# Swapping side chains on a minibinder for a sigma-70 factor

The surface covered by this binder was a stretch of helices, where hydrophobic and aromatic side chains lay among acidic and basic ones. It belonged to an RNA polymerase sigma-70 family factor from Eubacteriales, possibly a single domain of it. The binder was a helical miniprotein of 85 residues.

Target sequence: MGEELMLDNCLDKNTFCALINEKKEKLYRLAYMHVKNSDDALEIVQEAVYKAYLSYEKLKDLKTFNTWITRIVINCSIDYIRKRKRLVSLEENINSSEYSADNREDFIDLYKAIDKLKGNSKTIVILKYFEDLTINNIAEVLDCSVSKVKNALHKALKELRIELKEEEY

Starting binder: SIAEARDEIEIAAMSPGQRYAKADHKLGLVKLLNPDGEDDEDIRRFARIVERALGRGEVTRREMRAIARLHRRIMRAWLRRPASR

The two are predicted to dock like this:
């Protein structure tokens, strides 16, 4: 038993690791949807889990674990994207070399359309449709109003519809 | 590989102190997520390289390249391993 947990329903180390193991594929998918690169997504998950490990004792309610870890992964993903932009002005050339010859698959077109979304619109679409979060949960994760999430989602879906229609023809 | 090229760019931008901190961070995480890691050859090799470098007080760029490759392999294996029940 841990030596510091006496008052609350705080996580102990073993419970933290078990929850991370249960969610690791979802955390990886979330990172991958932001960076579209397997090795980068692994690095982001590693960073996010380590940051979570340094602070999990501060989590007061186990029911908030999912929202909490999701926020950390999103923040690590955004930080990684910002660092990559500063490091290489040639990122467009690097990304163009990763698609396959069979890129008529619906997933490839959808991934490309999502990747073109800006700021919170990309993250909101990922959270809503790939992580199955409610609008309220997304607002909590992003620390913004429900109305702001609804408006951003509406805008993002319009942009996706336009992009996907262009691919059709 | 593209991952190795990105490693080179990132490592070139790190100070010696940043390499030390990053290696220490990665070792802690590998041990946390792999409690039975002493049975895994990649984890033993990773730990030996990192612990030797930290003991000297510095992590060279060459060592950091090896650390990055092994860490990536270890984390991919961790991701593929079924959750314990």
């Amino acid at each position: 038993m841990g030596e510091e947990l006496m008052l609350d329903n705080c996580l102990d180390k073993n419970t933290f690791c078990a929850l991370i193991n249960e969610k690791k594929e979802k955390l990886y998918r979330l990172a991958y949807m932001h960076v579209k690169n397997s090795d980068d997504a692994l690095e982001i998950v590693q960073e996010a889990v380590y940051k979570a490990y340094l602070s999990y004792e501060k989590l007061k309610d186990l029911k908030t674990f999912n929202t909490w870890i999701t926020r950390i992964v999103i923040n690590c993903s955004i930080d990684y994207i910002r660092k990559r932009k500063r490091l290489v002005s040639l990122e467009e050339n690097i990304n163009s070399s990763e698609y396959s010859a069979d890129n008529r698959e619906d997933f490839i077109d959808l991934y490309k359309a999502i990747d073109k979304l800006k700021g919170n619109s990309k993250t909101i679409v990922i959270l809503k449709y790939f992580e199955d979060l409610t609008i309220n949960n997304i607002a909590e994760v992003l620390d913004c109003s429900v109305s702001k999430v609804k408006n951003a989602l509406h805008k993002a879906l319009k942009e996706l519809r336009i992009e996907l229609k262009e691919e059709e023809y | 590989s593209i991952a190795e090229a990105r490693d080179e760019i990132e490592i070139a931008a790190m100070s010696p102190g940043q390499r030390y901190a990053k290696a220490d961070h990665k070792l802690g995480l590998v041990k946390l997520l792999n409690p039975d890691g002493e049975d895994d050859e990649d984890i033993r090799r990773f730990a030996r390289i990192v612990e030797r470098a930290l003991g000297r007080g510095e992590v060279t760029r060459r060592e950091m390249r090896a650390i990055a490759r092994l860490h990536r392999r270890i984390m991919r294996a961790w991701l593929r391993r079924p959750a314990s029940r």

No binding measurements entered this account, and every structure and effect in it was predicted.

At the start, binder helix 2 lay against the target's Val49, Tyr50 and Tyr53, while helix 4 ran from target Gln46 toward Lys24 and Tyr28. Helix 1 reached target Asp40, Arg84 and Leu87. A script chose the swaps, and each candidate was built on and compared with the working design, the best one up to that point.

## Candidate 1: Leu79Glu

Leu79Glu was predicted to impair binding severely. The leucine, on binder helix 4, had nestled among the target's Lys24, Glu25, Tyr28 and Leu42. With glutamate, the model could not place the binder reliably, so no new contacts could be read. Burying a carboxylate costs favorable interactions with water, and this site probably needed a nonpolar occupant.

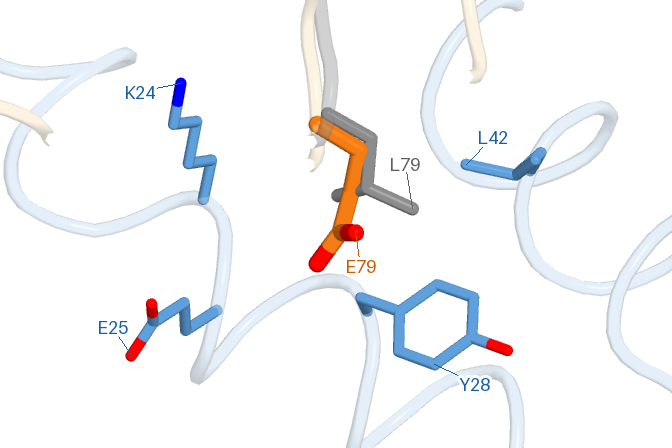
Binder swap Leu79Glu with target Lys24, Glu25, Tyr28 and Leu42, showing the old side chain in gray, the new one in orange and target residues in blue. Only one of the repeated predictions is pictured each time, with dashes for its possible hydrogen bonds; some don't hold up in repeat predictions, and the text doesn't count them.

## Candidate 2: Met75Arg

With Met75Arg, the modelled interaction got much weaker. Methionine on helix 4 had rested against target Gln46, whereas the arginine version had no dependable docked position. The target's Leu42, Val45 and Val49 were close by, and a charged group plausibly suited such oily surroundings poorly.

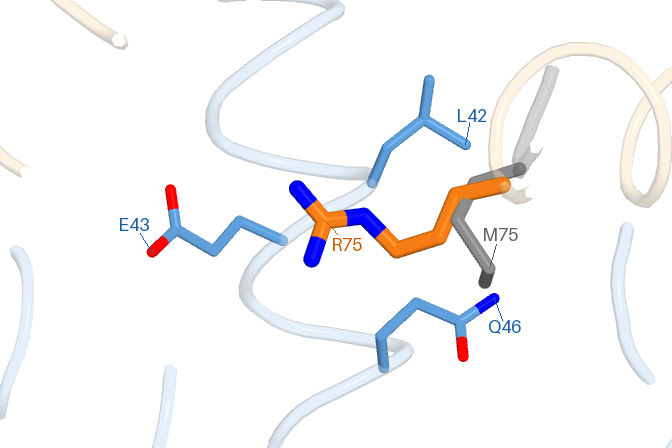
Binder swap Met75Arg near target Leu42, Glu43 and Gln46.

## Candidate 3: Leu29Gln

Computed binding went down with Leu29Gln. On helix 2, leucine had touched the target's Gln46, Val49 and Tyr50. Glutamine kept Gln46 and Tyr50 and hydrogen-bonded to target Glu47, but lost Val49. The salt bridge from binder Lys22 to target Glu43 also disappeared. An added hydrogen bond apparently did not repay these losses, perhaps because water could already satisfy the same groups.

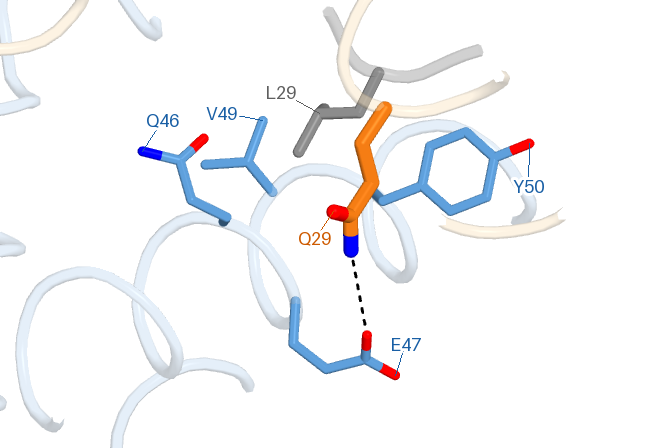
Binder swap Leu29Gln with target Gln46, Glu47, Val49 and Tyr50.

## Candidate 4: Leu79Gln and Ala83Gln

Together, Leu79Gln and Ala83Gln made the design far less likely to bind, by the model. Leu79's fit against target Tyr28 and Leu42 gave way to an uncertain placement of the whole binder. Binder Ala83, in the terminal loop, had only grazed target Asn21 and Glu22. Losing the leucine seemed the likelier cause, although the paired swaps could not be separated.

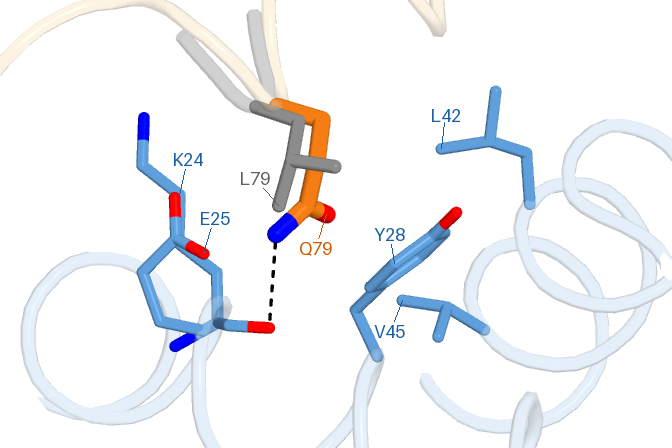
The Leu79Gln swap on the binder, with target Lys24, Glu25, Tyr28, Leu42 and Val45.

## Candidate 5: Arg81Tyr

Arg81Tyr was predicted to impair binding. This loop position made a backbone hydrogen bond with target Lys24 both before and after the swap, and binder Lys26 gained a hydrogen bond to target Gln46. The contacts did not explain the decline.

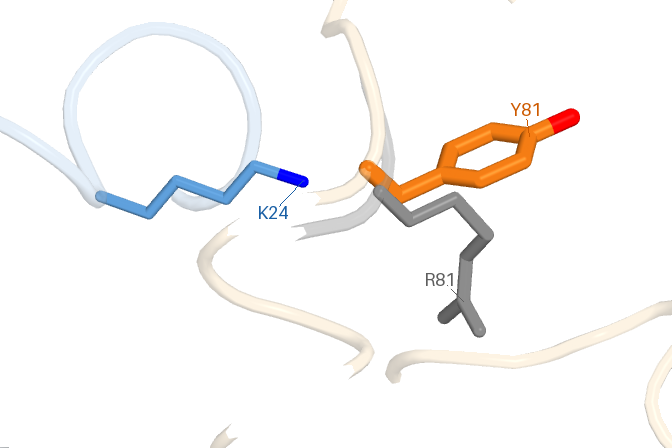
Binder swap Arg81Tyr beside target Lys24.

## Candidate 6: Leu79Lys

Leu79Lys sent computed binding sharply down. Lysine has a hydrocarbon stem and might have paired with target Glu25, yet no trustworthy complex emerged. Acidic, neutral polar and basic replacements had now all fared badly, suggesting that the site by target Tyr28 and Leu42 needed leucine's hydrophobic bulk.

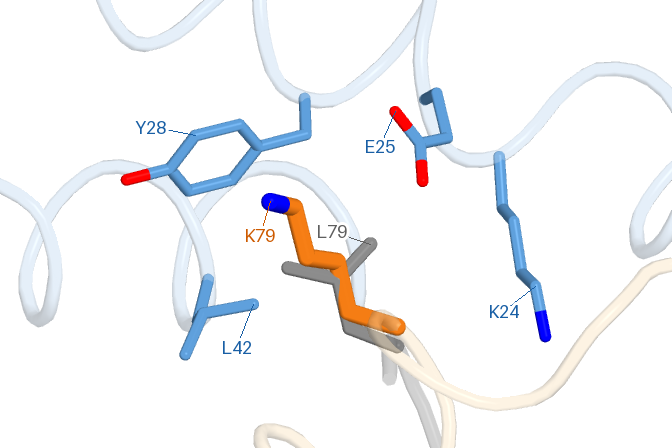
Binder swap Leu79Lys among target Lys24, Glu25, Tyr28 and Leu42.

## Candidate 7: His25Arg

With His25Arg, the modelled interaction got stronger. Histidine on helix 2 had leaned on target Tyr50. Arginine preserved that contact and added a salt bridge to target Glu47. Its length probably helped, letting it lie along the ring while its tip reached a polar partner. This candidate became the working design.

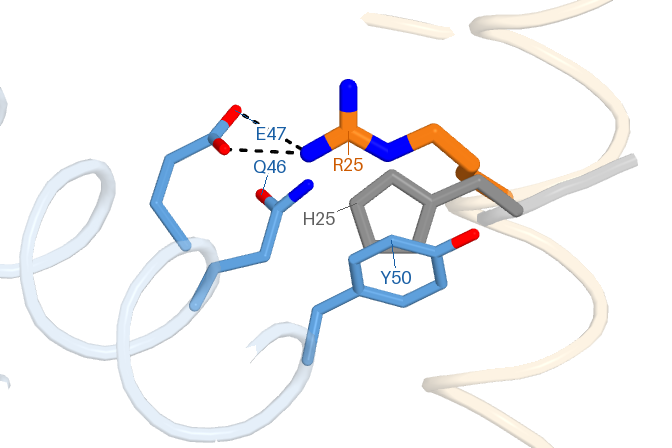
Binder swap His25Arg with target Gln46, Glu47 and Tyr50.

## Candidate 8: Glu10Ala

Glu10Ala left computed binding about the same. Glutamate on helix 1 had formed a salt bridge with target Lys83, while alanine merely brushed target Leu87. Meanwhile, binder Lys22 gained a salt bridge to target Glu47. Either the lost pairing was worth little or the new one offset it. The swap was not kept.

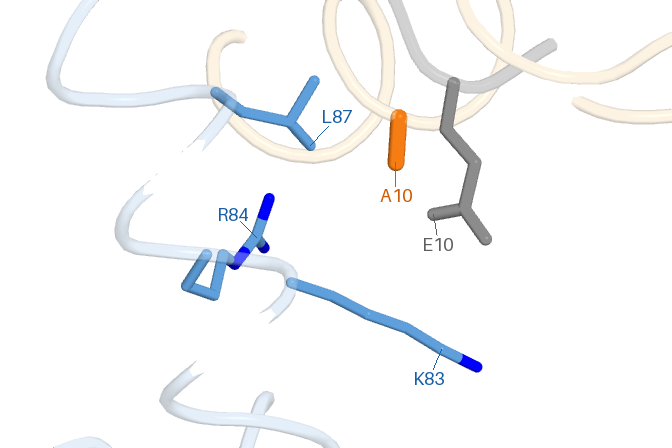
Binder swap Glu10Ala near target Lys83, Arg84 and Leu87.

## Candidate 9: Arg25Gln and Leu32Met

Arg25Gln with Leu32Met made little difference to the modelled interaction. Glutamine stayed on target Tyr50 and replaced the Glu47 salt bridge with a hydrogen bond, while binder Lys22 picked up a salt bridge to that glutamate. At the end of helix 2, methionine retained leucine's contacts with target Cys17 and Tyr53 and traded Lys13 for Phe16. Both positions seemed to tolerate related chemistry, though opposing effects could have cancelled. The working design kept Arg25 and Leu32.

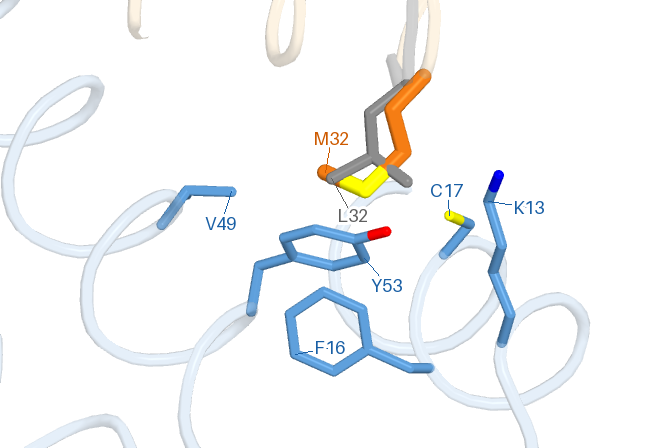
The Leu32Met swap on the binder, with target Lys13, Phe16, Cys17, Val49 and Tyr53.

## Candidate 10: Met75Phe

Met75Phe was predicted to improve binding. Where methionine had touched target Gln46, phenylalanine also reached Leu42, Val45 and Val49. The binder shifted, bringing its Arg6 against target Tyr80 and away from the like-charged Arg84. A broad nonpolar ring probably covered the hydrophobic patch more fully, a reading consistent with arginine's poor showing here. Phe75 joined Arg25 in the working design.

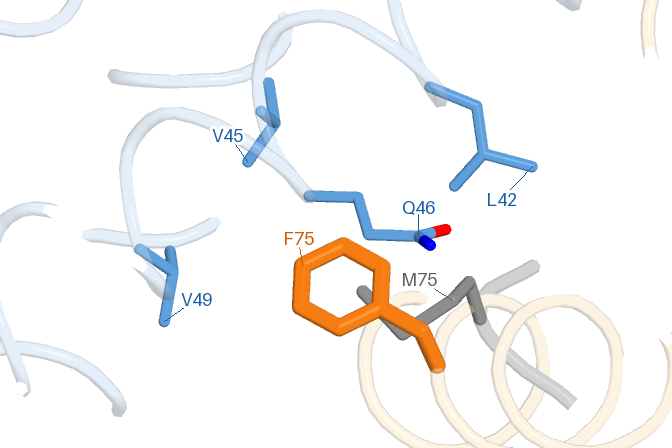
Binder swap Met75Phe with target Leu42, Val45, Gln46 and Val49.

## Candidate 11: Ala47Val

Ala47Val made the design less likely to bind, by the model. Neither residue, on helix 3, had lasting contact with the target. Elsewhere, binder Lys22 and Lys26 left target Tyr50, and binder Arg72 lost its salt bridge to target Glu43. Valine is branched near the backbone and favors helices less than alanine, so it may have disturbed the binder's own structure.

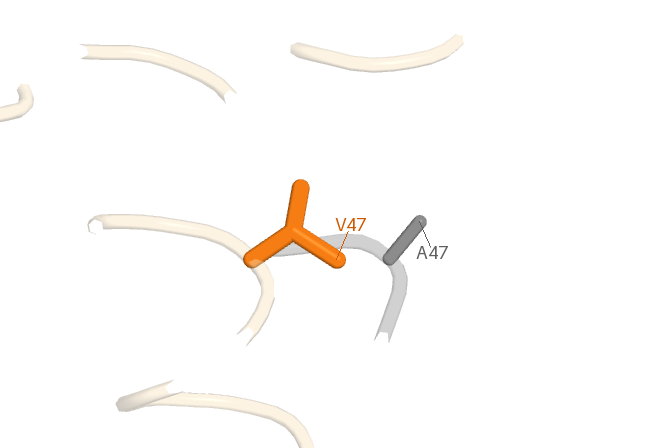
Binder swap Ala47Val, with no target residue close enough to be drawn.

## Candidate 12: Arg6Leu and His71Ala

Computed binding went up greatly with Arg6Leu and His71Ala. On helix 1, arginine had formed a salt bridge with target Asp40 and touched and hydrogen-bonded to Tyr80. Leucine instead settled against the target's Tyr80, Lys83 and Leu87. On helix 4, alanine gave up histidine's hydrogen bond to target Gln46 and scarcely reached that residue.

Binder Ile2 also gained contact with target Arg84, and binder Asp7 no longer sat near the like-charged target Glu43. Better nonpolar contact along helix 1 or relief of crowding near Gln46 could have contributed, but neither swap was tried alone. Both entered the working design.

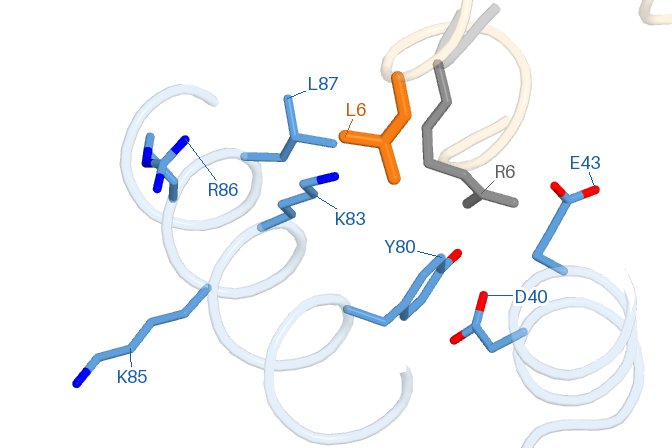
The Arg6Leu swap on the binder, with target Asp40, Glu43, Tyr80, Lys83, Lys85, Arg86 and Leu87.

## Candidate 13: Ile2Trp and Phe75Tyr

The modelled interaction got far weaker with Ile2Trp and Phe75Tyr. Isoleucine on helix 1 had touched target Tyr80 and Arg84, and tryptophan kept Arg84 while exchanging Tyr80 for Leu87 and Val88. Tyrosine at binder position 75 retained target Gln46 but lost Val45 and Val49. Its hydroxyl may have been unwelcome on that nonpolar patch, though the bulky tryptophan could equally have been responsible.

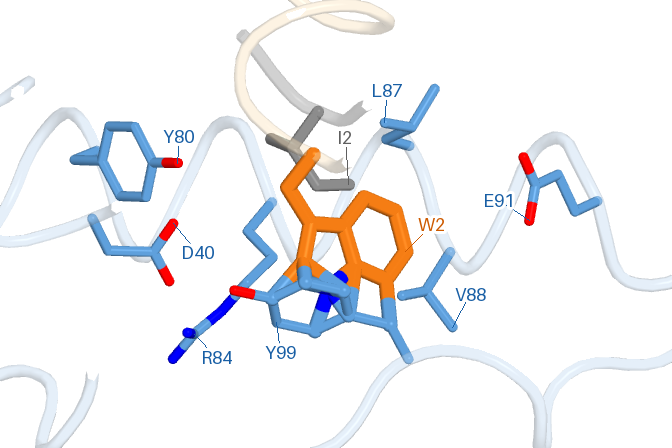
The Ile2Trp swap on the binder, with target Asp40, Tyr80, Arg84, Leu87, Val88, Glu91 and Tyr99.

## Candidate 14: Trp78Tyr

Trp78Tyr was predicted to impair binding. Tryptophan on helix 4 had covered the target's Ile20, Asn21 and Lys24 and hydrogen-bonded to Asn21. Tyrosine kept Lys24 and bonded to the Asn21 backbone, but lost Ile20. The binder moved, and its Leu6 left target Tyr80. The larger indole ring probably filled this site better and helped set the binder's orientation.

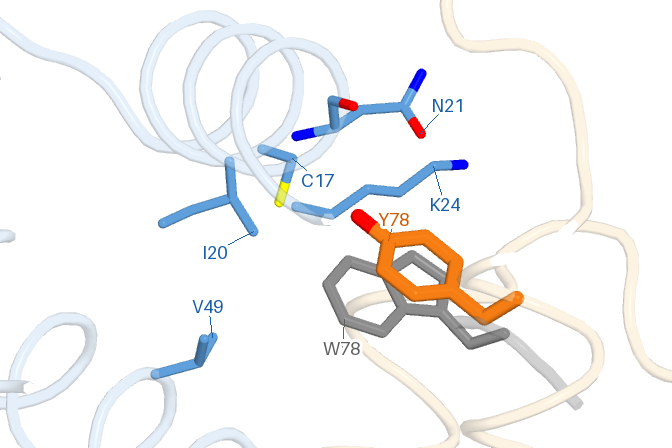
Binder swap Trp78Tyr with target Cys17, Ile20, Asn21, Lys24 and Val49.

## Candidate 15: Leu6Phe

Leu6Phe lowered computed binding. Phenylalanine kept leucine's contacts with target Tyr80, Lys83 and Leu87 and added Arg84, so lost contacts could not account for the result. The rigid ring may simply have fitted less comfortably than leucine.

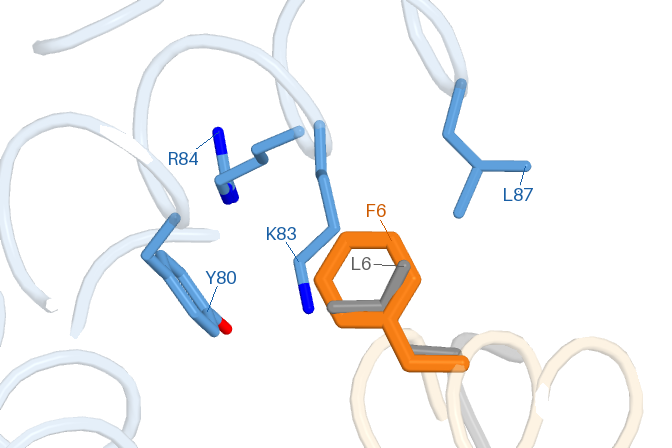
Binder swap Leu6Phe with target Tyr80, Lys83, Arg84 and Leu87.

## Candidate 16: Arg72Gln and Arg76Met

Arg72Gln and Arg76Met left the design less likely to bind, by the model. These helix 4 arginines had formed salt bridges with target Glu43 and Asp39, respectively. Glutamine instead hydrogen-bonded to the Asp39 backbone, and both new residues touched target Leu42. Losing positive charge opposite an acidic patch was a plausible cause, but each swap's share was unknown.

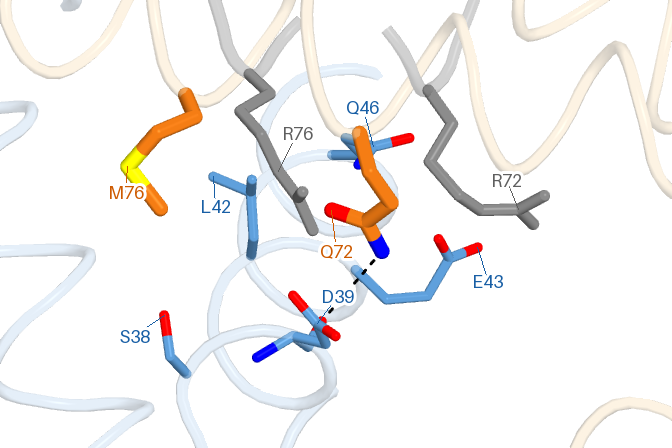
Binder swaps Arg72Gln and Arg76Met with target Ser38, Asp39, Leu42, Glu43 and Gln46.

## Candidate 17: Arg72Ala

With Arg72Ala, the modelled interaction got weaker. Arginine had lain against target Glu43 and paired with its charge, whereas alanine made only glancing contact with target Leu42 and Gln46. Binder Ala3 also lost touch with Glu43. This single swap showed that Arg72 mattered in the model, probably through both its charge and its reach.

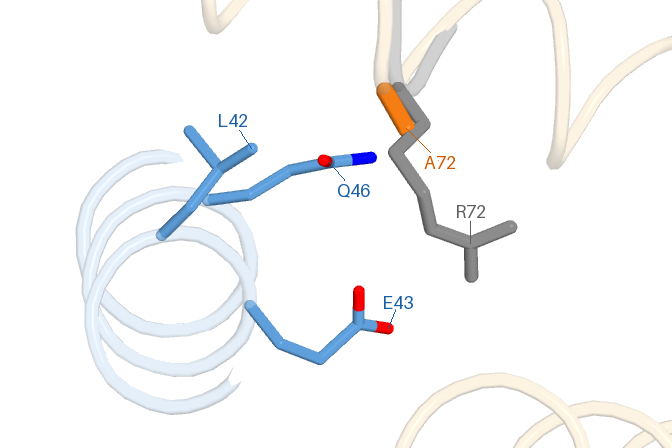
Binder swap Arg72Ala near target Leu42, Glu43 and Gln46.

## The resulting design

The best design overall was candidate 12, carrying Arg6Leu, His25Arg, His71Ala and Met75Phe. It was predicted to bind far better than the starting binder, and its interface was modelled with confidence.

Final binder: SIAEALDEIEIAAMSPGQRYAKADRKLGLVKLLNPDGEDDEDIRRFARIVERALGRGEVTRREMRAIARLARRIFRAWLRRPASR

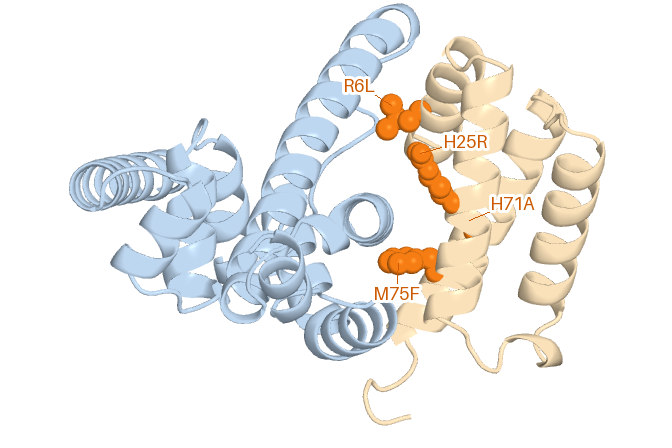
The whole final complex, with the target in pale blue, the binder in pale orange and side chains that differ from the start as orange spheres.

## What the predictions favored for this target

The predictions favored a nonpolar core built from binder helices 2 and 4. Leu79 sat against target Tyr28 and Leu42, Phe75 on Val45 and Val49, and Trp78 on Ile20, Asn21 and Lys24. Binder Leu29 covered target Val49, Tyr50 and Tyr53, with Leu32 extending toward Phe16 and Cys17. On helix 1, the favored design set Leu6 against target Tyr80 and Leu87, and it paired that swap with a small alanine at position 71.

Around this core, binder Arg72 and Arg76 met the target's acidic Glu43 and Asp39. Position 25 seemed to suit a long polar side chain on target Tyr50, and Arg25 ended up against Tyr50 and Leu54 without its earlier salt bridge. The binder's Glu10 appeared dispensable.

The predictions argued against polar or charged side chains at binder positions 29, 75 and 79, a smaller ring at 78, phenylalanine in place of Leu6, and removal of Arg72. They also favored leaving Ala47 and Arg81 alone, although neither swap there changed that residue's own contacts with the target.